Client: The target is a SnoaL-like domain-containing protein, with this sequence: MTTRTSDARAVLERYLDALTEGRLDAIADSFTEDATWCLHGDLPLSGIRWGREDIMSFLVGAGSLYEPGTQQFDFGTLIAEGDTAVLEWRVRGIASATGLPYDNEYCGIFEIVDGRISAVREYLDSLHASEVLFTPERV

The starting binder is a nanobody, numbered sequentially along its chain: QVQLQESGGGLVQPGGSLRLSCAASGSSIESNIVGWYRQAPGKQREPVAISAGPGIILYAEPVKGRFTISRDNAQNKVYLQMNSLKPEDTAVYYCWLFKVEKNERSWGQGTQVTVSS

Folding the sequences together gives this model.
């Protein structure tokens, strides 16, 4: 397999294109069958997804937190070395649960195996996400 | 505890139509993400259509324009209207439901769709 950029950068860029276009089959195919995705922190969606199907549920779930048409991604720094890529990005939107504006900065580490994403470790401002994207627990 | 039961599968000719139904119990579909996956023999289960909320509906490229996902919140059911069926649509079709706030998925038992002349 031949690429004009590093394999890691090219794989990540293809995934980001599929994600922004909402192409379910292309998004799913971006991951190895046993891939993992860890969202760090203590949010309702925090934790480790094991396998492609769990990751798809997680990604669709994350996208569903916004009022339709309001979610905006801005991709920033992308550094690729060997089979690892690091991406910073910004997400803005109107949160469906609270009606409040959401504006957060993310960092993710993507590991690549055989042209597919095999692991992701994702970080963000958990306090902002907790206060804006999710309904507070009621007792 | 969420239970999903699919129905409506069967044998159909190429170019035909089927409507799959998924009855949910143990949780409301209204506040949850619902969708359909399929698995052909010898292949991995793949996403087909997902309804993630009001105005948020996603399709796999091979079915776009031919399949339509919809909901009936009052009856707590999810549907997949499949038109212009092709032999490559032959698979077991699974309903699924995802509770975002609990990070929990539920699967139905599947219904067979066979497209053959």
């Amino acid at each position: 397999m031949t690429t004009r950029t590093s394999d890691a950068r090219a794989v990540l860029e293809r995934y980001l294109d599929a994600l922004t276009e909402g192409r379910l089959d292309a998004i799913a195919d971006s991951f190895t069958e046993d891939a993992t995705w860890c969202l760090h922190g203590d949010l309702p969606l925090s934790g480790i997804r094991w396998g492609r199907e769990d990751i798809m549920s997680f990604l669709v779930g994350a996208g569903s937190l916004y009022e339709p048409g309001t979610q905006q991604f801005d991709f920033g720094t992308l550094i690729a070395e060997g089979d690892t890529a690091v991406l910073e990005w910004r997400v803005r939107g109107i949160a469906s649960a609270t009606g409040l504006p959401y504006d957060n900065e993310y960092c993710g580490i993507f590991e690549i195996v055989d042209g597919r994403i095999s692991a992701v470790r994702e970080y963000l401002d958990s306090l902002h996400a907790s206060e804006v994207l999710f309904t507070p627990e009621r007792v | 505890q969420v239970q999903l039961q699919e129905s409506g599968g069967g044998l159909v000719q190429p170019g035909g139509s089927l409507r799959l139904s998924c009855a949910a119990s143990g949780s409301s579909i209204e506040s949850n993400i619902v969708g359909w996956y399929r698995q052909a023999p010898g292949k991995q289960r793949e996403p087909v259509a997902i309804s993630a909320g009001p105005g948020i509906i996603l399709y796999a490229e091979p079915v776009k324009g031919r399949f339509t996902i919809s909901r009936d919140n009052a009856q707590n059911k999810v549907y997949l209207q499949m038109n212009s069926l092709k032999p490559e649509d032959t698979a077991v079709y699974y309903c699924w439901l995802f509770k975002v706030e609990k990070n929990e998925r539920s699967w139905g038992q599947g219904t067979q769709v066979t497209v053959s002349s």

Where does it sit?

Consultant: Every structure and binding effect here is computed, and none of these binders has been made or measured. The site is largely helical. The binder's CDR2 residues Ile50 and Leu58 lie against target Leu24, with Ile50 also reaching Val60. From CDR3, Trp96 and Phe98 cover target Ser57, and Arg105 forms salt bridges with target Glu53 and Asp54. Framework residues join in, including Arg45, which also pairs with target Glu53. Each step is compared with the reference, the best design so far.

Client: Is N103Q an upgrade over the starting design?

Consultant: No, it's predicted to be a sideways move, so the reference stays. In CDR3, Asn103 hydrogen-bonds to target Arg49. Glutamine, one carbon longer, keeps that bond and reaches target Leu45, but binder Val100 loses its own contact with Leu45. The gain and loss may cancel.

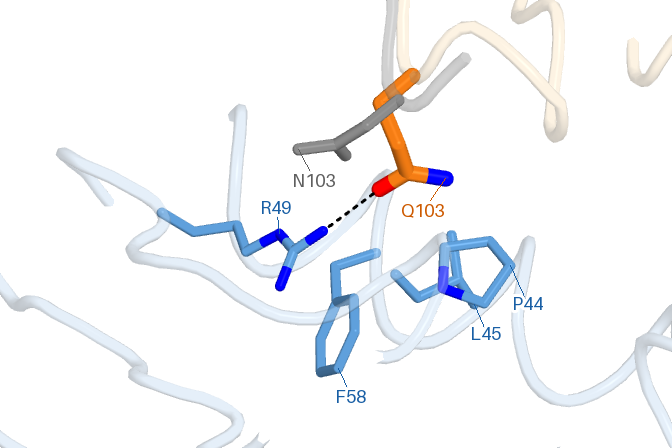
N103Q beside target Leu45, Arg49 and Phe58, with the old side chain gray, the new one orange and target residues blue. In every panel, a dashed line is a polar contact in that particular model; only those that persist from model to model count as bonds in the text.

Client: What verdict would you give G53N?

Consultant: Neutral; predicted binding is about flat, and the mutation isn't kept. Gly53 in CDR2 has no lasting target contact. Asparagine only grazes target Ser64 and Pro68, while binder Ala52 settles against Ser64, apparently too little to matter.

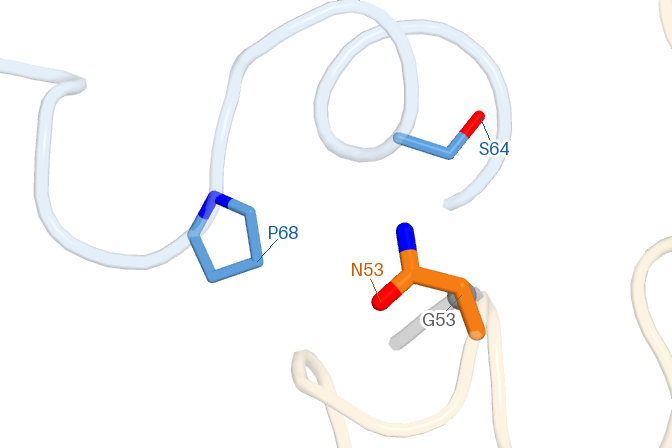
G53N with target Ser64 and Pro68.

Client: Good or bad for binding: L58F?

Consultant: Very bad, by prediction, and it's dropped. Binder Leu58 makes a hydrophobic contact with target Leu24. With phenylalanine, the binder has no reliable placement, so there are no new contacts to read. A rigid ring may not fit where leucine does.

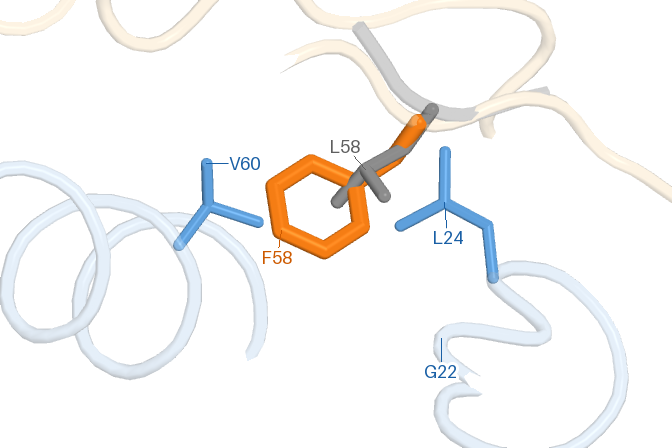
L58F with target Gly22, Leu24 and Val60.

Client: Does L58N+R105S improve on the reference?

Consultant: No, it's a large predicted downgrade, with an uncertain binding position. Asparagine puts a polar group where leucine met target Leu24, and serine lacks the charge and reach for arginine's salt bridges to target Glu53 and Asp54. Either could be responsible.

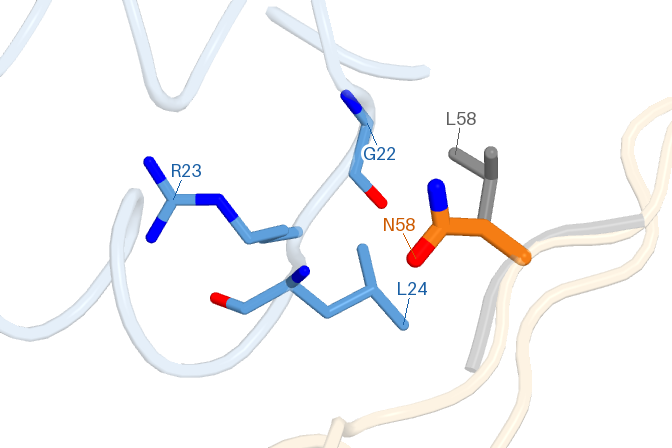
L58N laid onto the earlier design's pose, with target Gly22, Arg23 and Leu24.

Client: What's your verdict on I56G+I57L?

Consultant: Favourable; predicted binding goes up, and this becomes the reference. In CDR2, Ile56 gives up its contact with target Pro68, while position 57 has no steady contact before or after. Binder Leu58 now reaches target Val60 as well as Leu24. Glycine's flexibility might let the loop settle differently, but neither mutation can be credited alone.

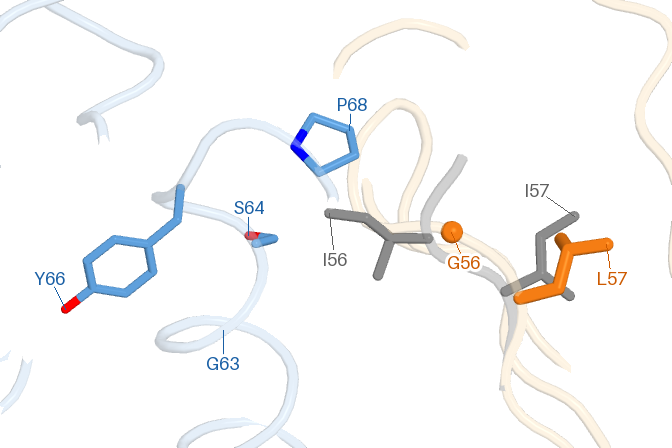
I56G+I57L with target Gly63, Ser64, Tyr66 and Pro68.

Client: Is L58I+N103V good or bad?

Consultant: Very bad in the prediction, with no dependable pose. Isoleucine branches closer to the backbone than leucine, which could spoil the fit against target Leu24 and Val60. Valine's side chain cannot make Asn103's hydrogen bond to target Arg49. The two effects can't be separated.

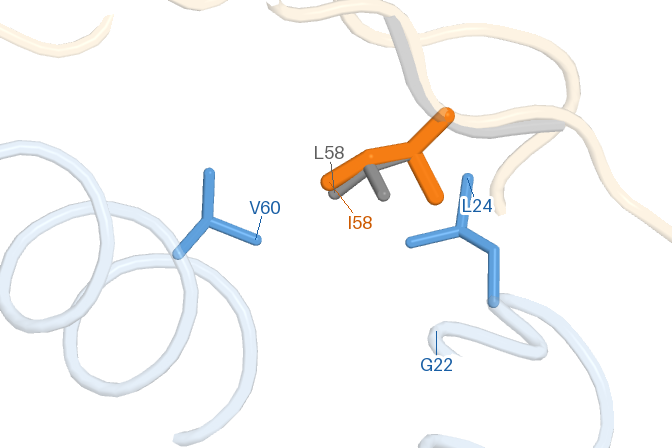
L58I laid onto the earlier design's pose, with target Gly22, Leu24 and Val60.

Client: Would F98W be an upgrade?

Consultant: No, a steep downgrade is predicted, and the binder can't be placed with confidence. Its Phe98 rests on target Ser57 and Gly61, small residues that let a ring lie close to the helix. Tryptophan's double ring may be too large there.

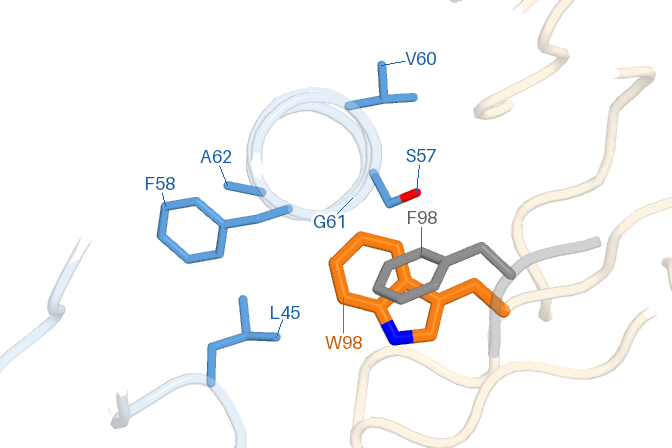
F98W with target Leu45, Ser57, Phe58, Val60 and Gly61.

Client: How would you judge L58I+F98Y+R105K?

Consultant: Strongly unfavourable; expected binding falls, and the pose is unresolved. Each swap looks conservative, but each alters a contact. Isoleucine reshapes the side chain against target Leu24 and Val60, and tyrosine adds a hydroxyl to the ring over Ser57 and Gly61. Lysine keeps the charge facing target Glu53 and Asp54 but lacks arginine's broad hydrogen-bonding head. No single culprit emerges.

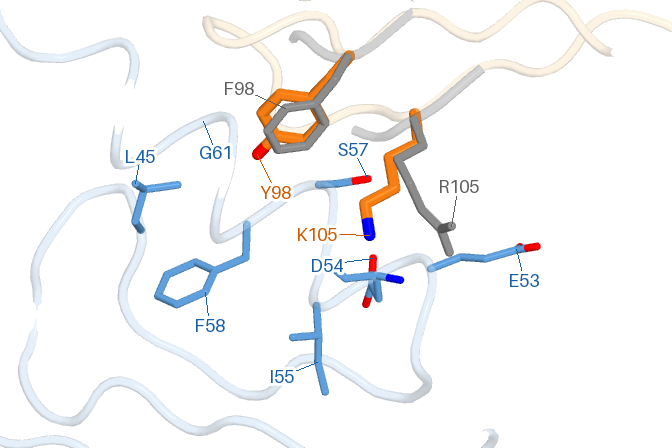
R105K and F98Y laid onto the earlier design's pose, with target Glu53, Asp54, Ser57 and Gly61.

Client: Good or bad: F98Q+N103R?

Consultant: Predicted to be very bad, with no trustworthy placement. Glutamine removes the ring over target Ser57 and Gly61. Arginine replaces the hydrogen-bond partner of target Arg49 with a like charge, which could repel it. Both are plausible causes.

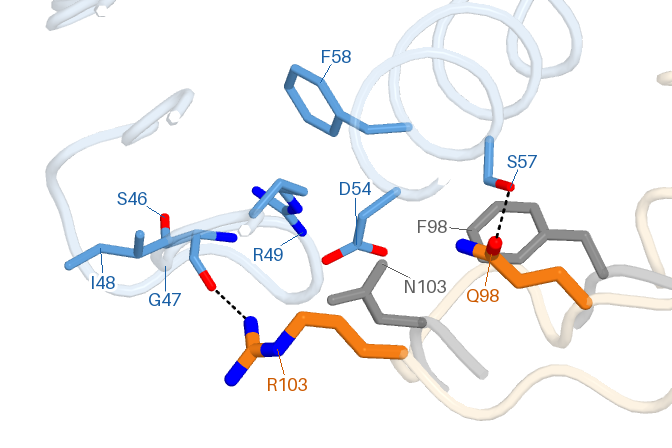
F98Q+N103R with target Arg49, Asp54, Ser57 and Phe58.

Client: Is Y59R+R105K a move up from the reference?

Consultant: No, it's a big predicted move down, leaving the pose in doubt. Tyr59 in CDR2 only brushes target Gly22 and Leu24, but arginine would bring charge near that leucine. Lysine may not reproduce Arg105's salt bridges and its hydrogen bond to the backbone of target Glu53. The blame could lie with either.

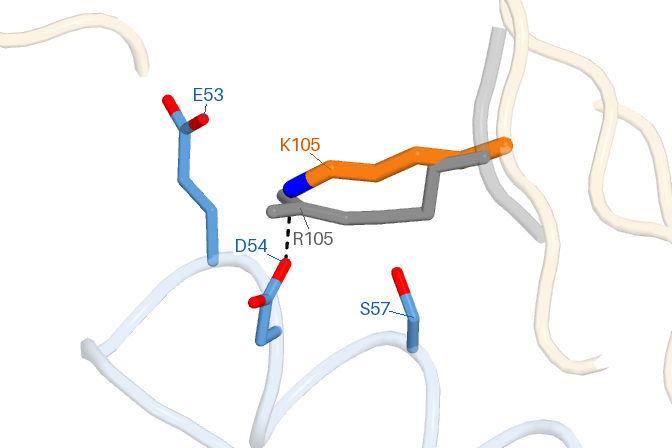
R105K with target Glu53, Asp54 and Ser57.

Client: What verdict does N103Q get now that the reference carries I56G+I57L?

Consultant: Favourable; modelled binding rises, and it joins the reference. As before, glutamine keeps the hydrogen bond to target Arg49 and takes over the contact with target Leu45 from binder Val100. Those contacts don't explain why it helps only now, though a mutation's value can depend on its background.

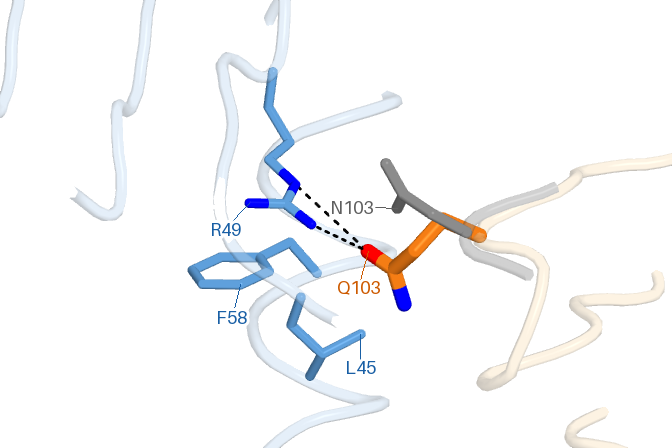
N103Q with target Leu45, Arg49 and Phe58.

Client: Is G53N+L58G+R105A good or bad for binding?

Consultant: Very bad, as computed, with no settled pose. Glycine removes the side chain touching target Leu24 and Val60, and alanine cannot form salt bridges with target Glu53 and Asp54. G53N was neutral alone earlier, so those two losses are the likelier causes.

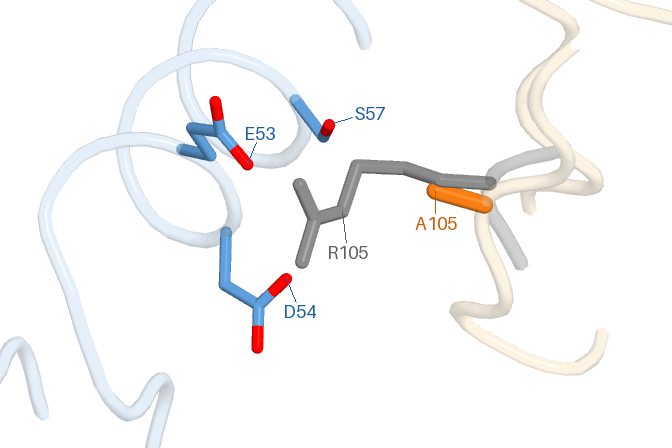
R105A with target Glu53, Asp54 and Ser57.

Client: Is F98L an upgrade?

Consultant: No, it's a predicted downgrade, so phenylalanine stays. Leucine still touches target Ser57, as the ring does. Binder Gln103 even gains contact with target Phe58, and Arg105 a hydrogen bond to the backbone of target Glu53. The contacts don't account for the drop; perhaps a flat ring suits this surface better.

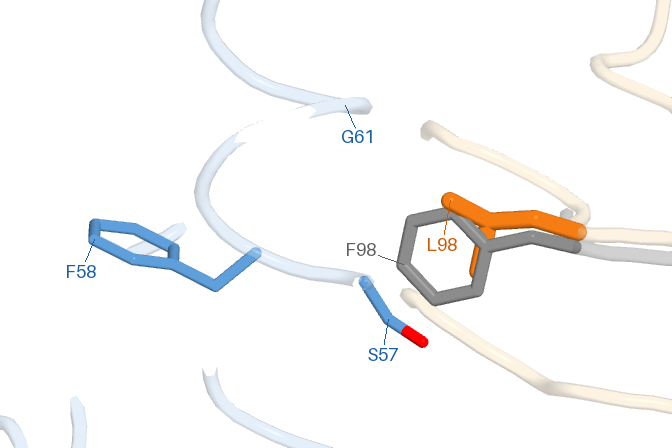
F98L with target Ser57, Phe58 and Gly61.

Client: Your verdict on A52I+G53N+K99V?

Consultant: Strongly favourable; predicted binding climbs, and all three enter the reference. In CDR2, Ala52 scarcely reaches target Val60 and Ser64, whereas the larger isoleucine sits against both. Asn53 skims target Pro68, position 99 in CDR3 has no steady contact either way, and binder Gln44 loses its hydrogen bond to target Arg52. Extra hydrophobic packing by Ile52 is a tempting explanation, but no variant isolates it.

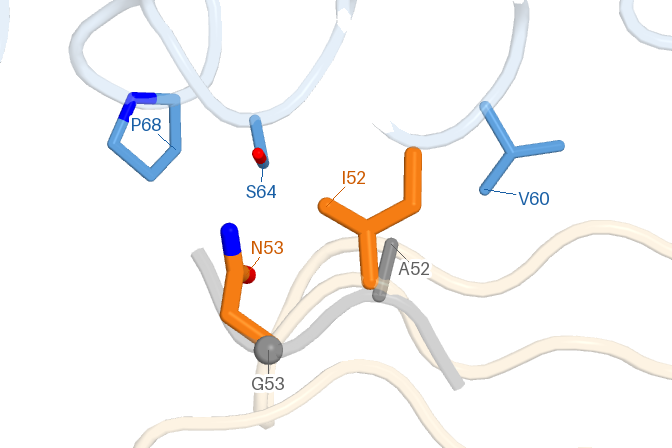
A52I and G53N with target Val60, Ser64 and Pro68.

Client: Good or bad for binding: L58G?

Consultant: Very bad, in predicted terms, and leucine is retained. Glycine leaves no side chain to meet target Leu24, and the binder loses its well-defined placement. Since phenylalanine also fares badly alone, this position seems to need a particular size and shape.

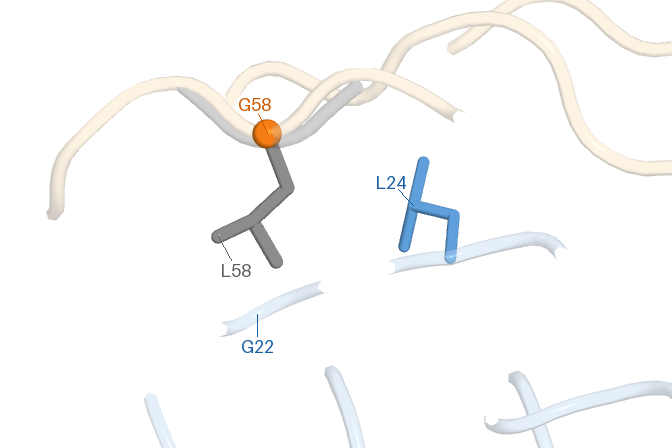
L58G laid onto the earlier design's pose, with target Gly22 and Leu24.

Client: Which design comes out best overall?

Consultant: The one carrying A52I+G53N+I56G+I57L+K99V+N103Q. It is predicted to bind far better than the start, and its modelled interface is confident. Its sequence is: QVQLQESGGGLVQPGGSLRLSCAASGSSIESNIVGWYRQAPGKQREPVAISINPGGLLYAEPVKGRFTISRDNAQNKVYLQMNSLKPEDTAVYYCWLFVVEKQERSWGQGTQVTVSS

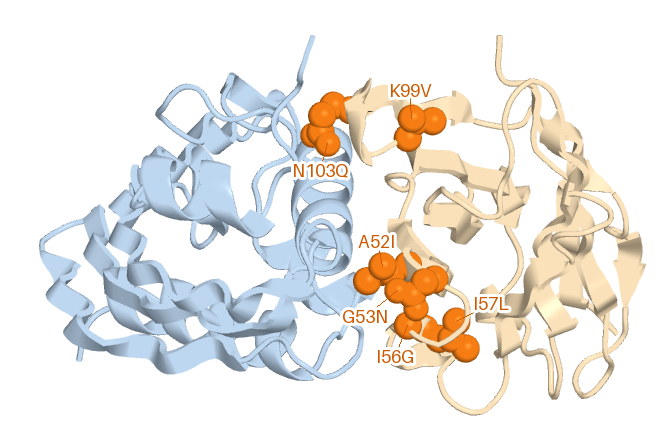
The whole final complex, with the target pale blue, the binder pale orange and side chains that differ from the start as orange spheres.

Client: So what does this target want from a binder?

Consultant: The predictions favour aliphatic side chains over target Leu24 and Val60: leucine at binder position 58, alongside Ile50 and, in the best design, Ile52. They favour phenylalanine at binder position 98, over target Ser57 and Gly61, and glutamine at 103, reaching target Leu45 and Arg49, though its benefit depends on the background.

The target's acidic Glu53 and Asp54 appear to want arginine at binder position 105. Every design replacing it fares far worse in prediction, although each carries other mutations too. Further contacts, never varied alone, include binder Arg45 with target Glu53, and the backbone of binder Tyr59 and Glu61 with target Leu24 and Asp25.

The predictions argue against phenylalanine or glycine at binder position 58, and tryptophan or leucine at 98. Be wary even of conservative swaps at 58, 98 and 105. The predicted gains come from changes around those positions, with all three left intact.